# Mutational analysis of a nanobody designed against a Rhizobium leguminosarum cupin

The target was a cupin domain-containing protein from Rhizobium leguminosarum.

Target sequence: MATALKVELASLRQGDGLTAAFEGRAHEAPVSFFEVDMKEGGSVPLHRHPYAELWIVADGEVAFTVDGESGPARIGEVVIVPAGIAHCFQNTGRGRLQMTCIHASDTFITEWL

Starting nanobody, numbered sequentially along the chain: QVQLVESGGGLVQTGDSLRLSCAASGRTDSINIMGWFRQAPGKERELVAAIFLDFPSTYYADFAKGRFTISRDNAKNMLYLRMSSLKPEDTAVYYCAARGAGYSTLTIDEFDYWGQGTQVTVSS

Co-folded model of the target and the binder:
């Protein structure tokens, strides 16, 4: 019986960290995401994408910079990063940051700055 | 302090493959990103490839895409650069570099630790 396909998030982790990366292209899905699980003080340097990105904070607090403007985001907030806009973030909370970063593309396309 | 030691450079022919290695030692628990830079004669040092230790991302310069692969052996604290389809313009001193956490750019001045470099020469 063919129904839903399931993929374990743990199988999508790479390197030493707990963050998982999912590219929808392999599953004919039009979106990709990072399931961020990042230690205190962890960060991602300045970059941009040709598509929009959404961040949904599940636990912890993230400090972002988007188009040169900084702020925090917490549980219950969505950060919207428009296509082409430079951004970065850091876990400034106590403990681990858990958030979903949804990319409006079936593959990751990143310009590091 | 972190110490980085490159090896694997040498003289090769156009079209050959070569694997560079970088052994990391010291306080490696503070490293967030490792990378390879290169400096050709008369040119500025440029980023070739980078790998994130706590995030599933890699960077490749345009000239490296499809030909070079960055990888890491976490258990051995080794960074690798596998270079294939080498061209004379790939001739350079290749440097292993590392940096800690931060949300600045992926630029040369953000990398805190450097190896002494290993020469790669690609002849016609």
């Amino acid at each position: 019986m063919a129904t839903a396909l399931k993929v374990e998030l743990a199988s999508l982790r790479q390197g030493d960290g707990l963050t998982a990366a999912f590219e929808g292209r392999a599953h004919e899905a039009p979106v990709s995401f990072f399931e961020v699980d990042m230690k205190e003080g962890g960060s991602v340097p300045l970059h941009r994408h040709p598509y929009a990105e959404l961040w949904i904070v599940a636990d912890g607090e993230v400090a972002f910079t988007v188009d040169g403007e900084s702020g925090p985001a917490r549980i219950g907030e969505v950060v919207i990063v428009p296509a082409g806009i430079a951004h970065c973030f850091q876990n400034t909370g106590r403990g681990r940051l858990q958030m979903t970063c949804i990319h409006a593309s079936d593959t990751f396309i990143t310009e590091w700055l | 302090q972190v110490q980085l030691v490159e090896s694997g450079g040498g003289l090769v022919q156009t079209g050959d493959s070569l694997r560079l290695s970088c052994a990391a030692s010291g306080r490696t628990d503070s490293i967030n990103i490792m990378g390879w830079f290169r400096q050709a004669p008369g040119k500025e040092r440029e980023l070739v490839a980078a790998i994130f230790l706590d995030f599933p991302s890699t960077y490749y310069a345009d000239f490296a895409k499809g030909r070079f692969t960055i990888s890491r052996d976490n258990a051995k604290n080794m960074l690798y650069l596998r270079m294939s389809s080498l061209k004379p313009e790939d001739t350079a001193v290749y440097y292993c570099a590392a940096r800690g956490a931060g949300y600045s750019t992926l630029t040369i001045d953000e990398f805190d630790y450097w190896g002494q470099g290993t020469q790669v020469t690609v002849s016609s």

All structures and binding outcomes described here were predicted, and none was measured.

Trial 1. With Asn32Asp in CDR1 and Phe52Trp in CDR2, the nanobody ranked level with the starting design, which remained the baseline. Residue 32 only grazed target Ser43 in either form. Tryptophan lay against target Pro45 and Trp112 as phenylalanine had, so the larger ring found no new partner, while binder Leu106 lost contact with target Pro45.

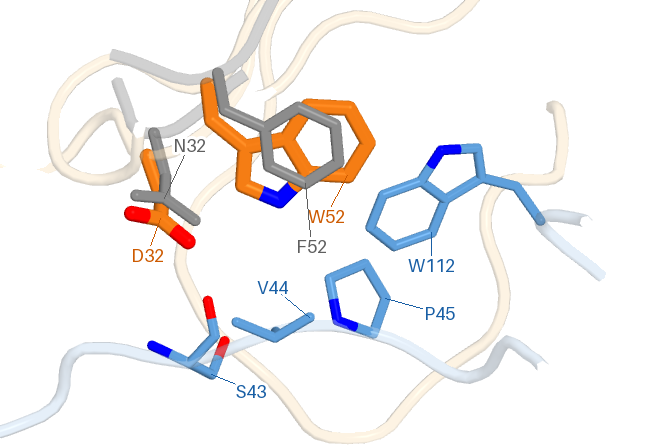
Phe52Trp and Asn32Asp near target Ser43, Pro45 and Trp112, with old side chains in gray, new ones in orange and target residues in blue. Here and below, any dashes link polar atoms that lie close in one sampled model; some don't hold up in repeat predictions, and the text doesn't count them.

Trial 2. The CDR3 mutations Gly102Leu and Ser104Phe lowered the rank. The backbone hydrogen bond from Gly102 to target Ser43 disappeared, and leucine merely brushed target Gln90. Phe104 kept the main-chain bond to target Leu46 and reached target Cys88, but binder Tyr103 left target Cys88, Phe89 and Gln90. Added bulk on both sides may have displaced the tyrosine.

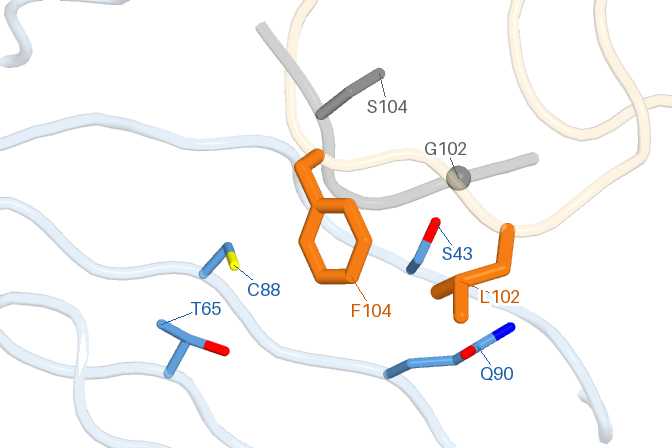
Ser104Phe and Gly102Leu with target Ser43, Thr65, Cys88 and Gln90.

Trial 3. Tyr103Trp with Ser104Val ranked lower than the baseline. Tryptophan covered the same target residues as tyrosine (Cys88, Phe89 and Gln90), and valine preserved the backbone bond to target Leu46. Binder Asp29 gained a backbone hydrogen bond to target Lys39. These contacts did not explain the decline.

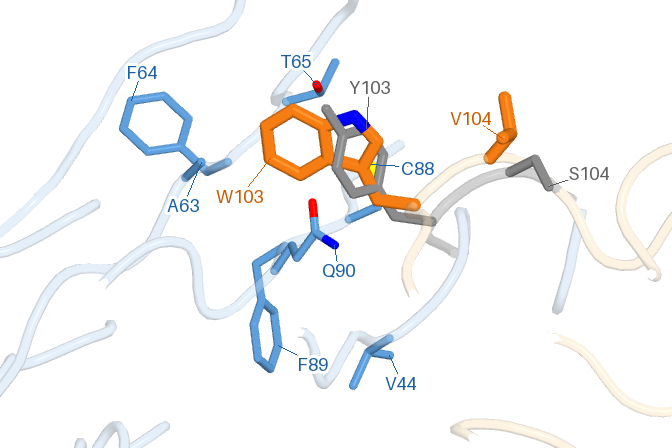
Tyr103Trp and Ser104Val beside target Val44, Cys88, Phe89 and Gln90.

Trial 4. Asp54Asn in CDR2, paired with Ser104Glu, left the rank essentially unchanged and was not retained. Aspartate had touched only target Lys39, whereas asparagine also met Met38 and Gly42. Binder Asp29 and Asn32 gained hydrogen bonds to target Lys39 and Ser43, respectively. Glu104, however, lost the main-chain bond to target Leu46, so gains and losses may have cancelled.

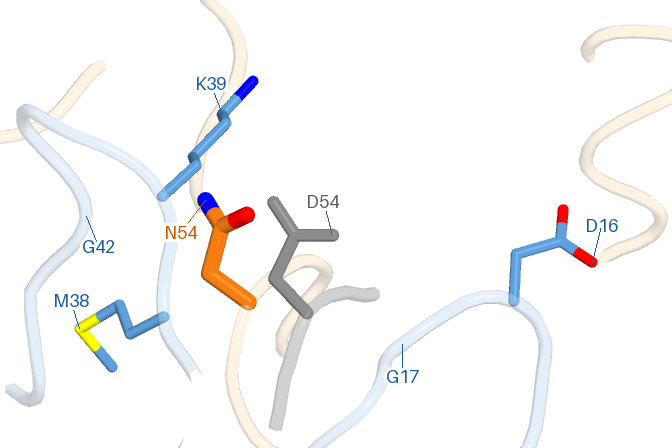
Asp54Asn near target Met38, Lys39 and Gly42.

Trial 5. The variant carrying Phe55Ile and Ser104Pro ranked lower. In CDR2, Phe55 had occupied a largely nonpolar target patch formed by Thr19, Phe34, Met38 and Val44, and the smaller isoleucine reached only Thr19 and Val44. Pro104 stayed bonded to target Leu46 and touched Cys88, but binder Gly102 lost its bond to target Ser43, and binder Tyr103 left target Cys88 and Phe89. New backbone bonds to target Lys39 and Thr19 apparently did not compensate.

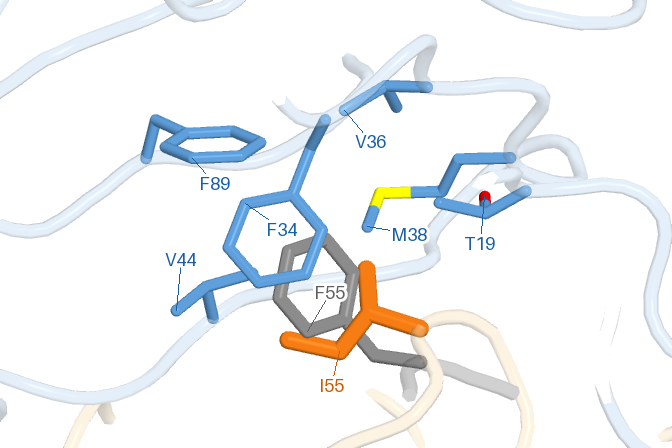
Phe55Ile among target Thr19, Phe34, Met38 and Val44.

Trial 6. Phe52Met and Phe55Tyr together ranked below the baseline. Methionine retained the contacts with target Pro45 and Trp112. Tyr55 gave up target Thr19 and added Val36 and Phe89, possibly placing its hydroxyl in unfavorably nonpolar surroundings. In CDR3, Gly102 lost its bond to target Ser43 and Tyr103 left target Phe89 and Gln90, so the cost could have arisen in either loop.

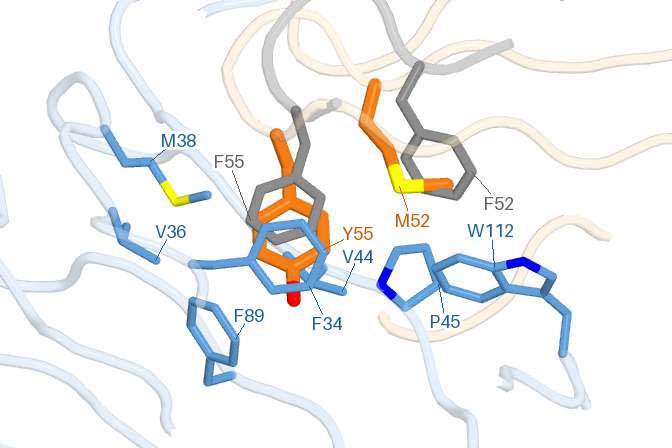
Phe55Tyr and Phe52Met with target Phe34, Val36, Pro45, Phe89 and Trp112.

Trial 7. Asp54Pro with Phe55Lys ranked far lower. The complex could not be modelled reliably, leaving the new contacts unknown. A charged lysine would plausibly suit the nonpolar site of binder Phe55 poorly, and proline may have distorted CDR2.

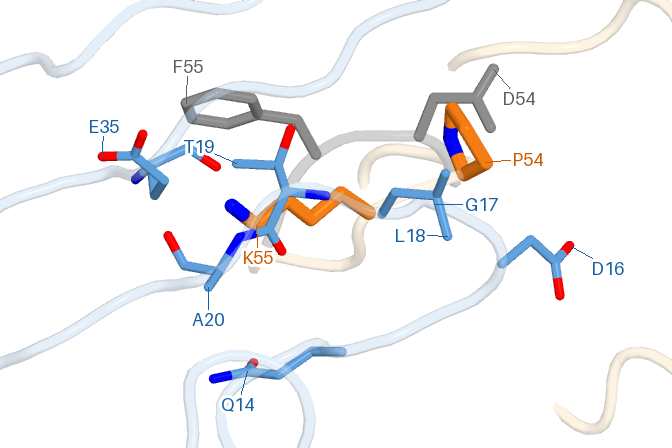
Phe55Lys and Asp54Pro laid onto the baseline pose, near target Asp16, Gly17 and Thr19.

Trial 8. Combining Pro56Val and Ser104Tyr sent the rank far below the baseline, and no dependable binding orientation emerged. Pro56 had rested on target Gln14, Thr19, Ala21 and Phe34, and its ring may also have shaped CDR2. Its loss could not be separated from the added bulk at binder position 104.

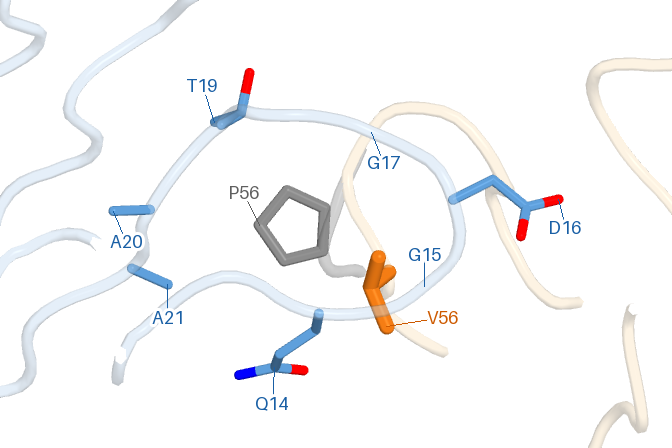
Pro56Val superimposed on the baseline pose, beside target Gln14, Thr19 and Ala21.

Trial 9. Asn32Asp with Asp54Glu ranked higher and became the baseline. Where asparagine had only grazed target Ser43, Asp32 lay against Gly42 and Ser43 and hydrogen-bonded to that serine's backbone and side chain. Glu54 formed a salt bridge with target Arg96, hydrogen-bonded to Thr19 and Lys39, and extended its packing to Met38 and Gly42. Binder framework residue Arg72 also paired with target Asp16, although binder Leu106 left target Trp112. Since Asn32Asp had brought no gain alongside Phe52Trp, the longer reach of glutamate was a plausible contributor, but neither mutation was tested alone.

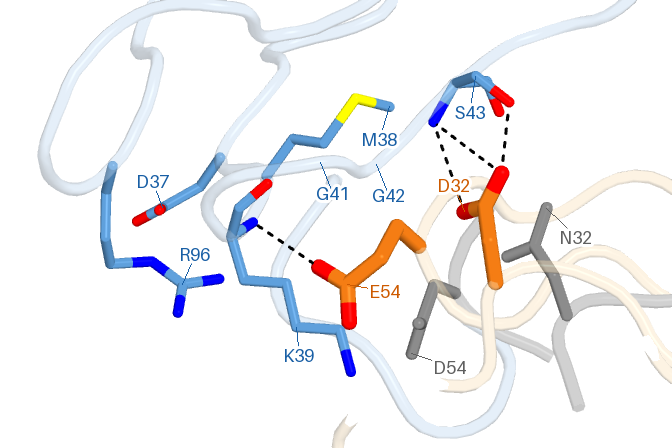
Asp54Glu and Asn32Asp with target Lys39, Gly42, Ser43 and Arg96.

Trial 10. Tyr59Ile in CDR2 and Arg99Pro in CDR3 raised the rank, and both were carried forward. Isoleucine touched target Trp112 as tyrosine had. Arg99 had skimmed target Ser43 and Pro45, whereas proline made no persistent contact. Binder Asn74 and Tyr103 gained hydrogen bonds to target Asp16 and the Ser43 backbone, while binder Asp32 and Glu54 lost bonds to the target Ser43 side chain and Thr19. The benefit may have been indirect, perhaps through a stiffer CDR3.

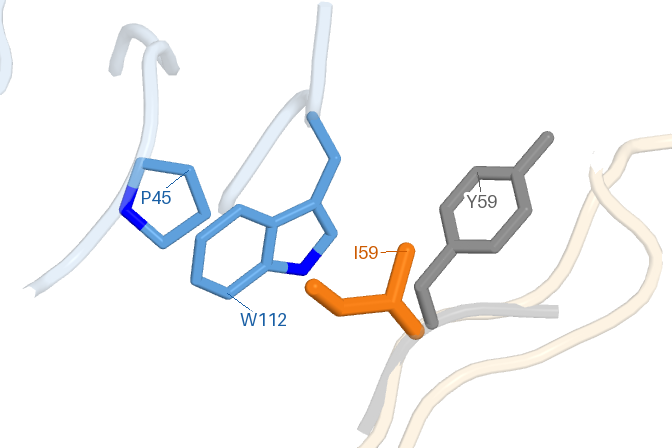
Tyr59Ile beside target Pro45 and Trp112.

Trial 11. The reversion Asp32Asn, together with Thr58Pro, ranked far lower. Residue 32 exchanged its hold on target Gly42 and the Ser43 backbone for a hydrogen bond to the Gly41 backbone. Residue 58 lost a marginal contact with target Trp112, and binder Tyr103 lost its packing against target Ser43 and its bond to Gln90. Either the shifted CDR1 bond or a proline-strained CDR2 could have been responsible.

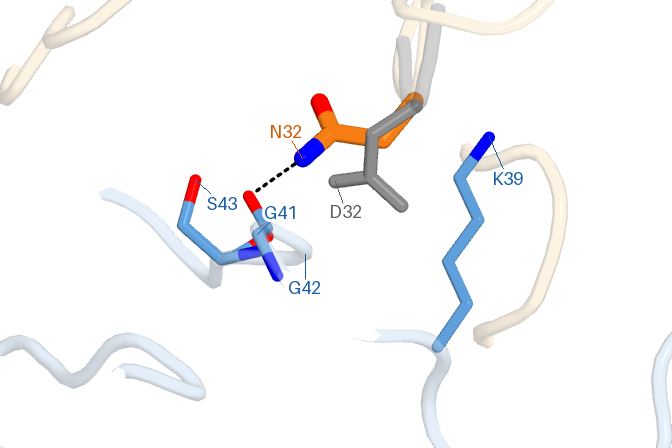
Asp32Asn near target Gly41, Gly42 and Ser43.

Trial 12. Phe52Trp and Ser104Thr produced a higher-ranking design, which was adopted as the baseline. Trp52 kept the packing against target Pro45 and Trp112 and added a hydrogen bond to the Ser43 backbone, which an indole can donate and a phenyl ring cannot. Thr104 preserved the bond to target Leu46 and, being larger by a methyl group, reached Cys88. Tryptophan had made no such hydrogen bond in trial 1, suggesting that its value depended on the surrounding residues.

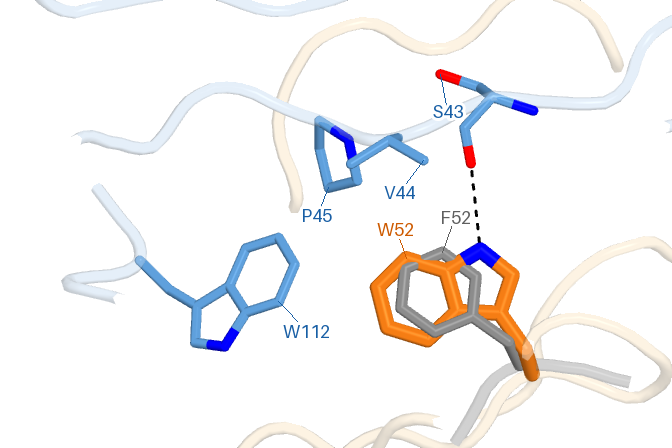
Phe52Trp with target Ser43, Val44, Pro45 and Trp112.

Trial 13. Asp29Gly with Ser57Asp ranked about the same, and the baseline was kept. The bond from CDR1 residue 29 to target Lys39 used the binder backbone and survived removal of the side chain. CDR2 residue 57 stayed at the fringe of target Trp112. Neither side chain appeared to contribute much.

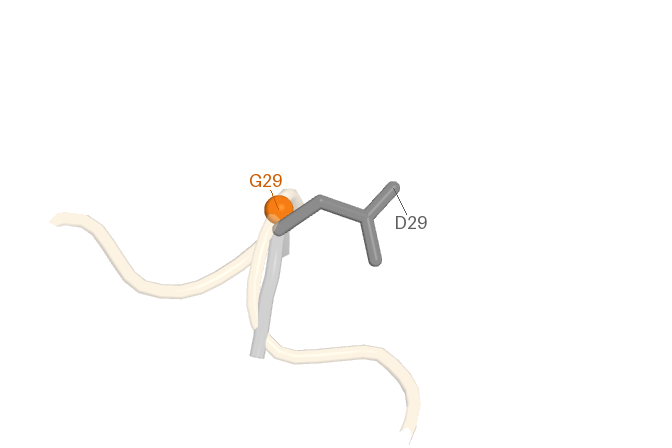
Asp29Gly, with no target residue close enough to be drawn.

Trial 14. Ile31Tyr plus Phe55Ile lowered the rank sharply. Tyr31 maintained the backbone bond to target Lys39, while Ile55 kept target Thr19 and Phe34 but lost Val44. As in trial 5, isoleucine covered less of this patch than phenylalanine. That loss may have outweighed the contacts gained by neighboring CDR2 residues, although a cost from Tyr31 was not excluded.

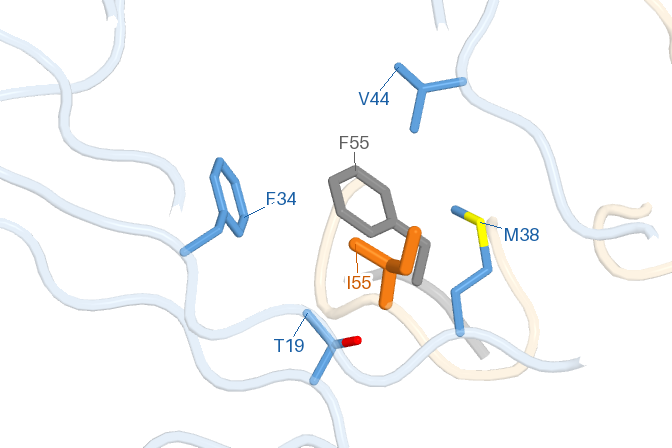
Phe55Ile beside target Thr19, Phe34, Met38 and Val44.

Trial 15. With Tyr103Pro and Thr104Pro, the design ranked far lower. Tyr103 had hydrogen-bonded to target Ser43 and Gln90 and lain against Ser43 and Pro45, but proline retained only glancing contact. Pro104 kept the bond to target Leu46 and lost Cys88. Proline lacks both an aromatic ring and a backbone NH, which probably made it a poor substitute at position 103.

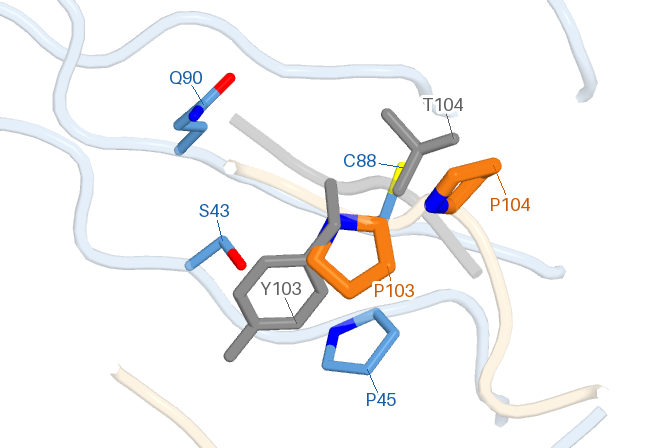
Tyr103Pro and Thr104Pro near target Ser43, Pro45, Cys88 and Gln90.

Trial 16. Pro56Ile and Thr58Ile caused a large fall in rank. Ile56 kept target Gln14 but lost Thr19, and residue 58 still only brushed target Trp112. Binder Phe55 traded target Val44 for Gln14. Together with trial 8, this suggested that Pro56 helped seat the adjacent phenylalanine.

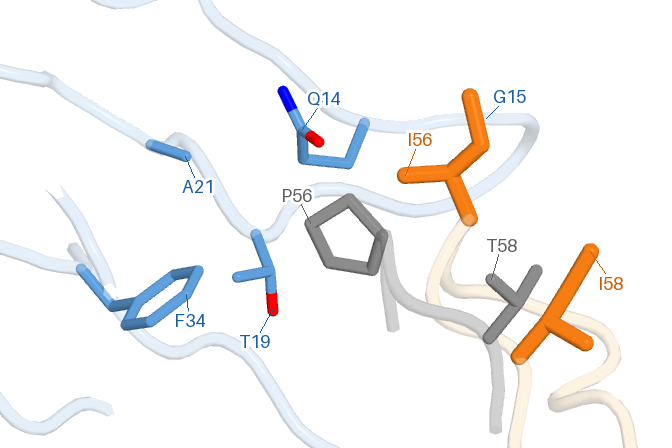
Pro56Ile and Thr58Ile with target Gln14, Thr19, Ala21 and Phe34.

Trial 17. Ile31Glu with Thr105Met ranked far below the baseline. Methionine rested on target Leu46 as threonine had, and the visible losses lay mainly in CDR1. Binder residues 29 and 31 lost their backbone bonds to target Lys39, and binder Asp32 left target Gly42. Glutamate formed no salt bridge with the nearby lysine and may instead have unsettled the loop.

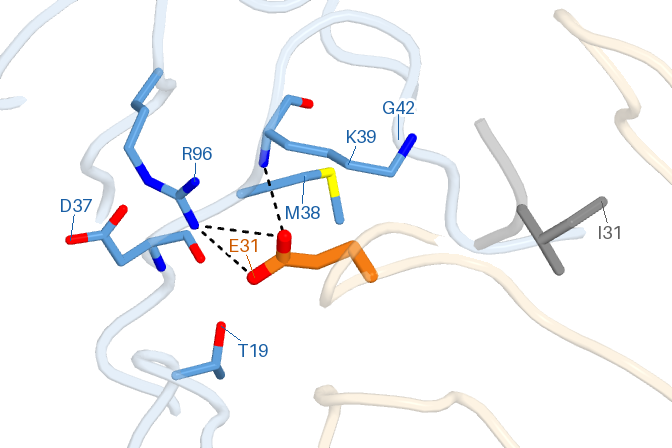
Ile31Glu near target Lys39, Gly42 and Arg96, with the old binder laid onto the new pose.

Trial 18. After Asp32Ala and Leu53Ile were introduced, the design ranked far lower and could not be placed reliably on the target. Leu53 had scarcely contacted target Asp16, whereas Asp32 had engaged target Gly42 and the Ser43 backbone. Removing the carboxylate was a plausible cause, consistent with trial 11, though branching at residue 53 might also have altered CDR2.

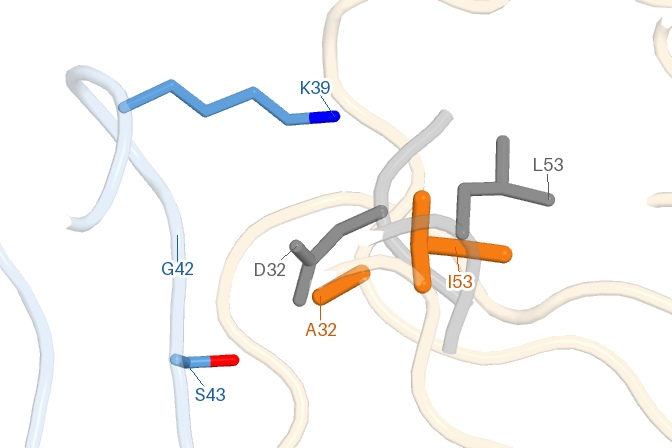
Asp32Ala and Leu53Ile with target Lys39, Gly42 and Ser43.

Trial 19. The reversion Ile59Tyr, combined with Thr105Trp, ranked much lower. Residue 59 still met target Trp112, and Trp105 reached target Leu113 as well as Leu46. However, binder Tyr103 lost its backbone bond to target Gln90, and binder Thr104 left target Cys88. The large indole may have shifted CDR3, and the reversion may have undone part of the gain in trial 10.

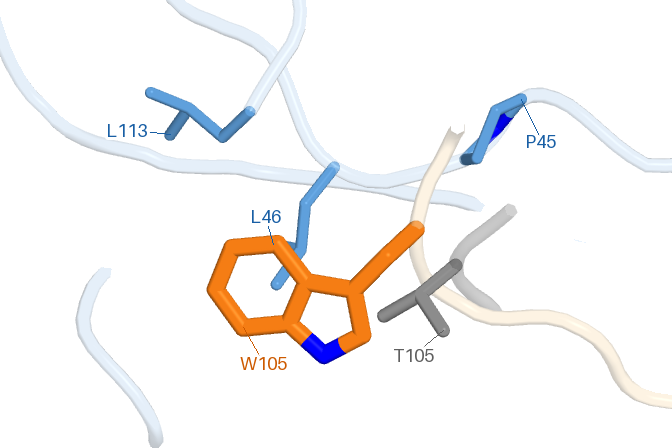
Thr105Trp beside target Pro45, Leu46 and Leu113.

The best design overall came from trial 12 and ranked far higher than the start in predicted binding. It carried Asn32Asp, Phe52Trp, Asp54Glu, Tyr59Ile, Arg99Pro and Ser104Thr.

Final sequence: QVQLVESGGGLVQTGDSLRLSCAASGRTDSIDIMGWFRQAPGKERELVAAIWLEFPSTIYADFAKGRFTISRDNAKNMLYLRMSSLKPEDTAVYYCAAPGAGYTTLTIDEFDYWGQGTQVTVSS

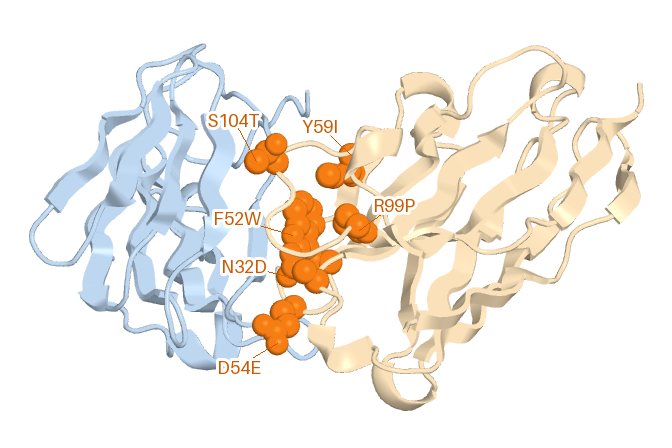
The final complex, with the target in pale blue, the binder in pale orange and side chains that differ from the start as orange spheres.

For this target, the predictions favored a nonpolar CDR2 contact surface supported by well-placed polar groups, although the paired mutations left each residue's share uncertain. On the binder, this meant phenylalanine at 55 against target Thr19, Phe34 and Val44, with proline beside it at 56. It also meant tryptophan at 52 over target Pro45 and Trp112, and isoleucine at 59 against the same Trp112. The favored polar contacts joined binder Asp32 to the target Ser43 backbone, binder Glu54 to target Arg96, and framework Arg72 and Asn74 to target Asp16. In CDR3, the preferred combination was proline at 99, tyrosine at 103 along target Ser43 and Gln90, and compact threonines at 104 and 105 beside target Leu46. The predictions disfavored designs that replaced binder Phe55, Pro56, Asp32 or Tyr103, put tyrosine or glutamate at 31, or added large hydrophobic side chains at 102, 104 or 105.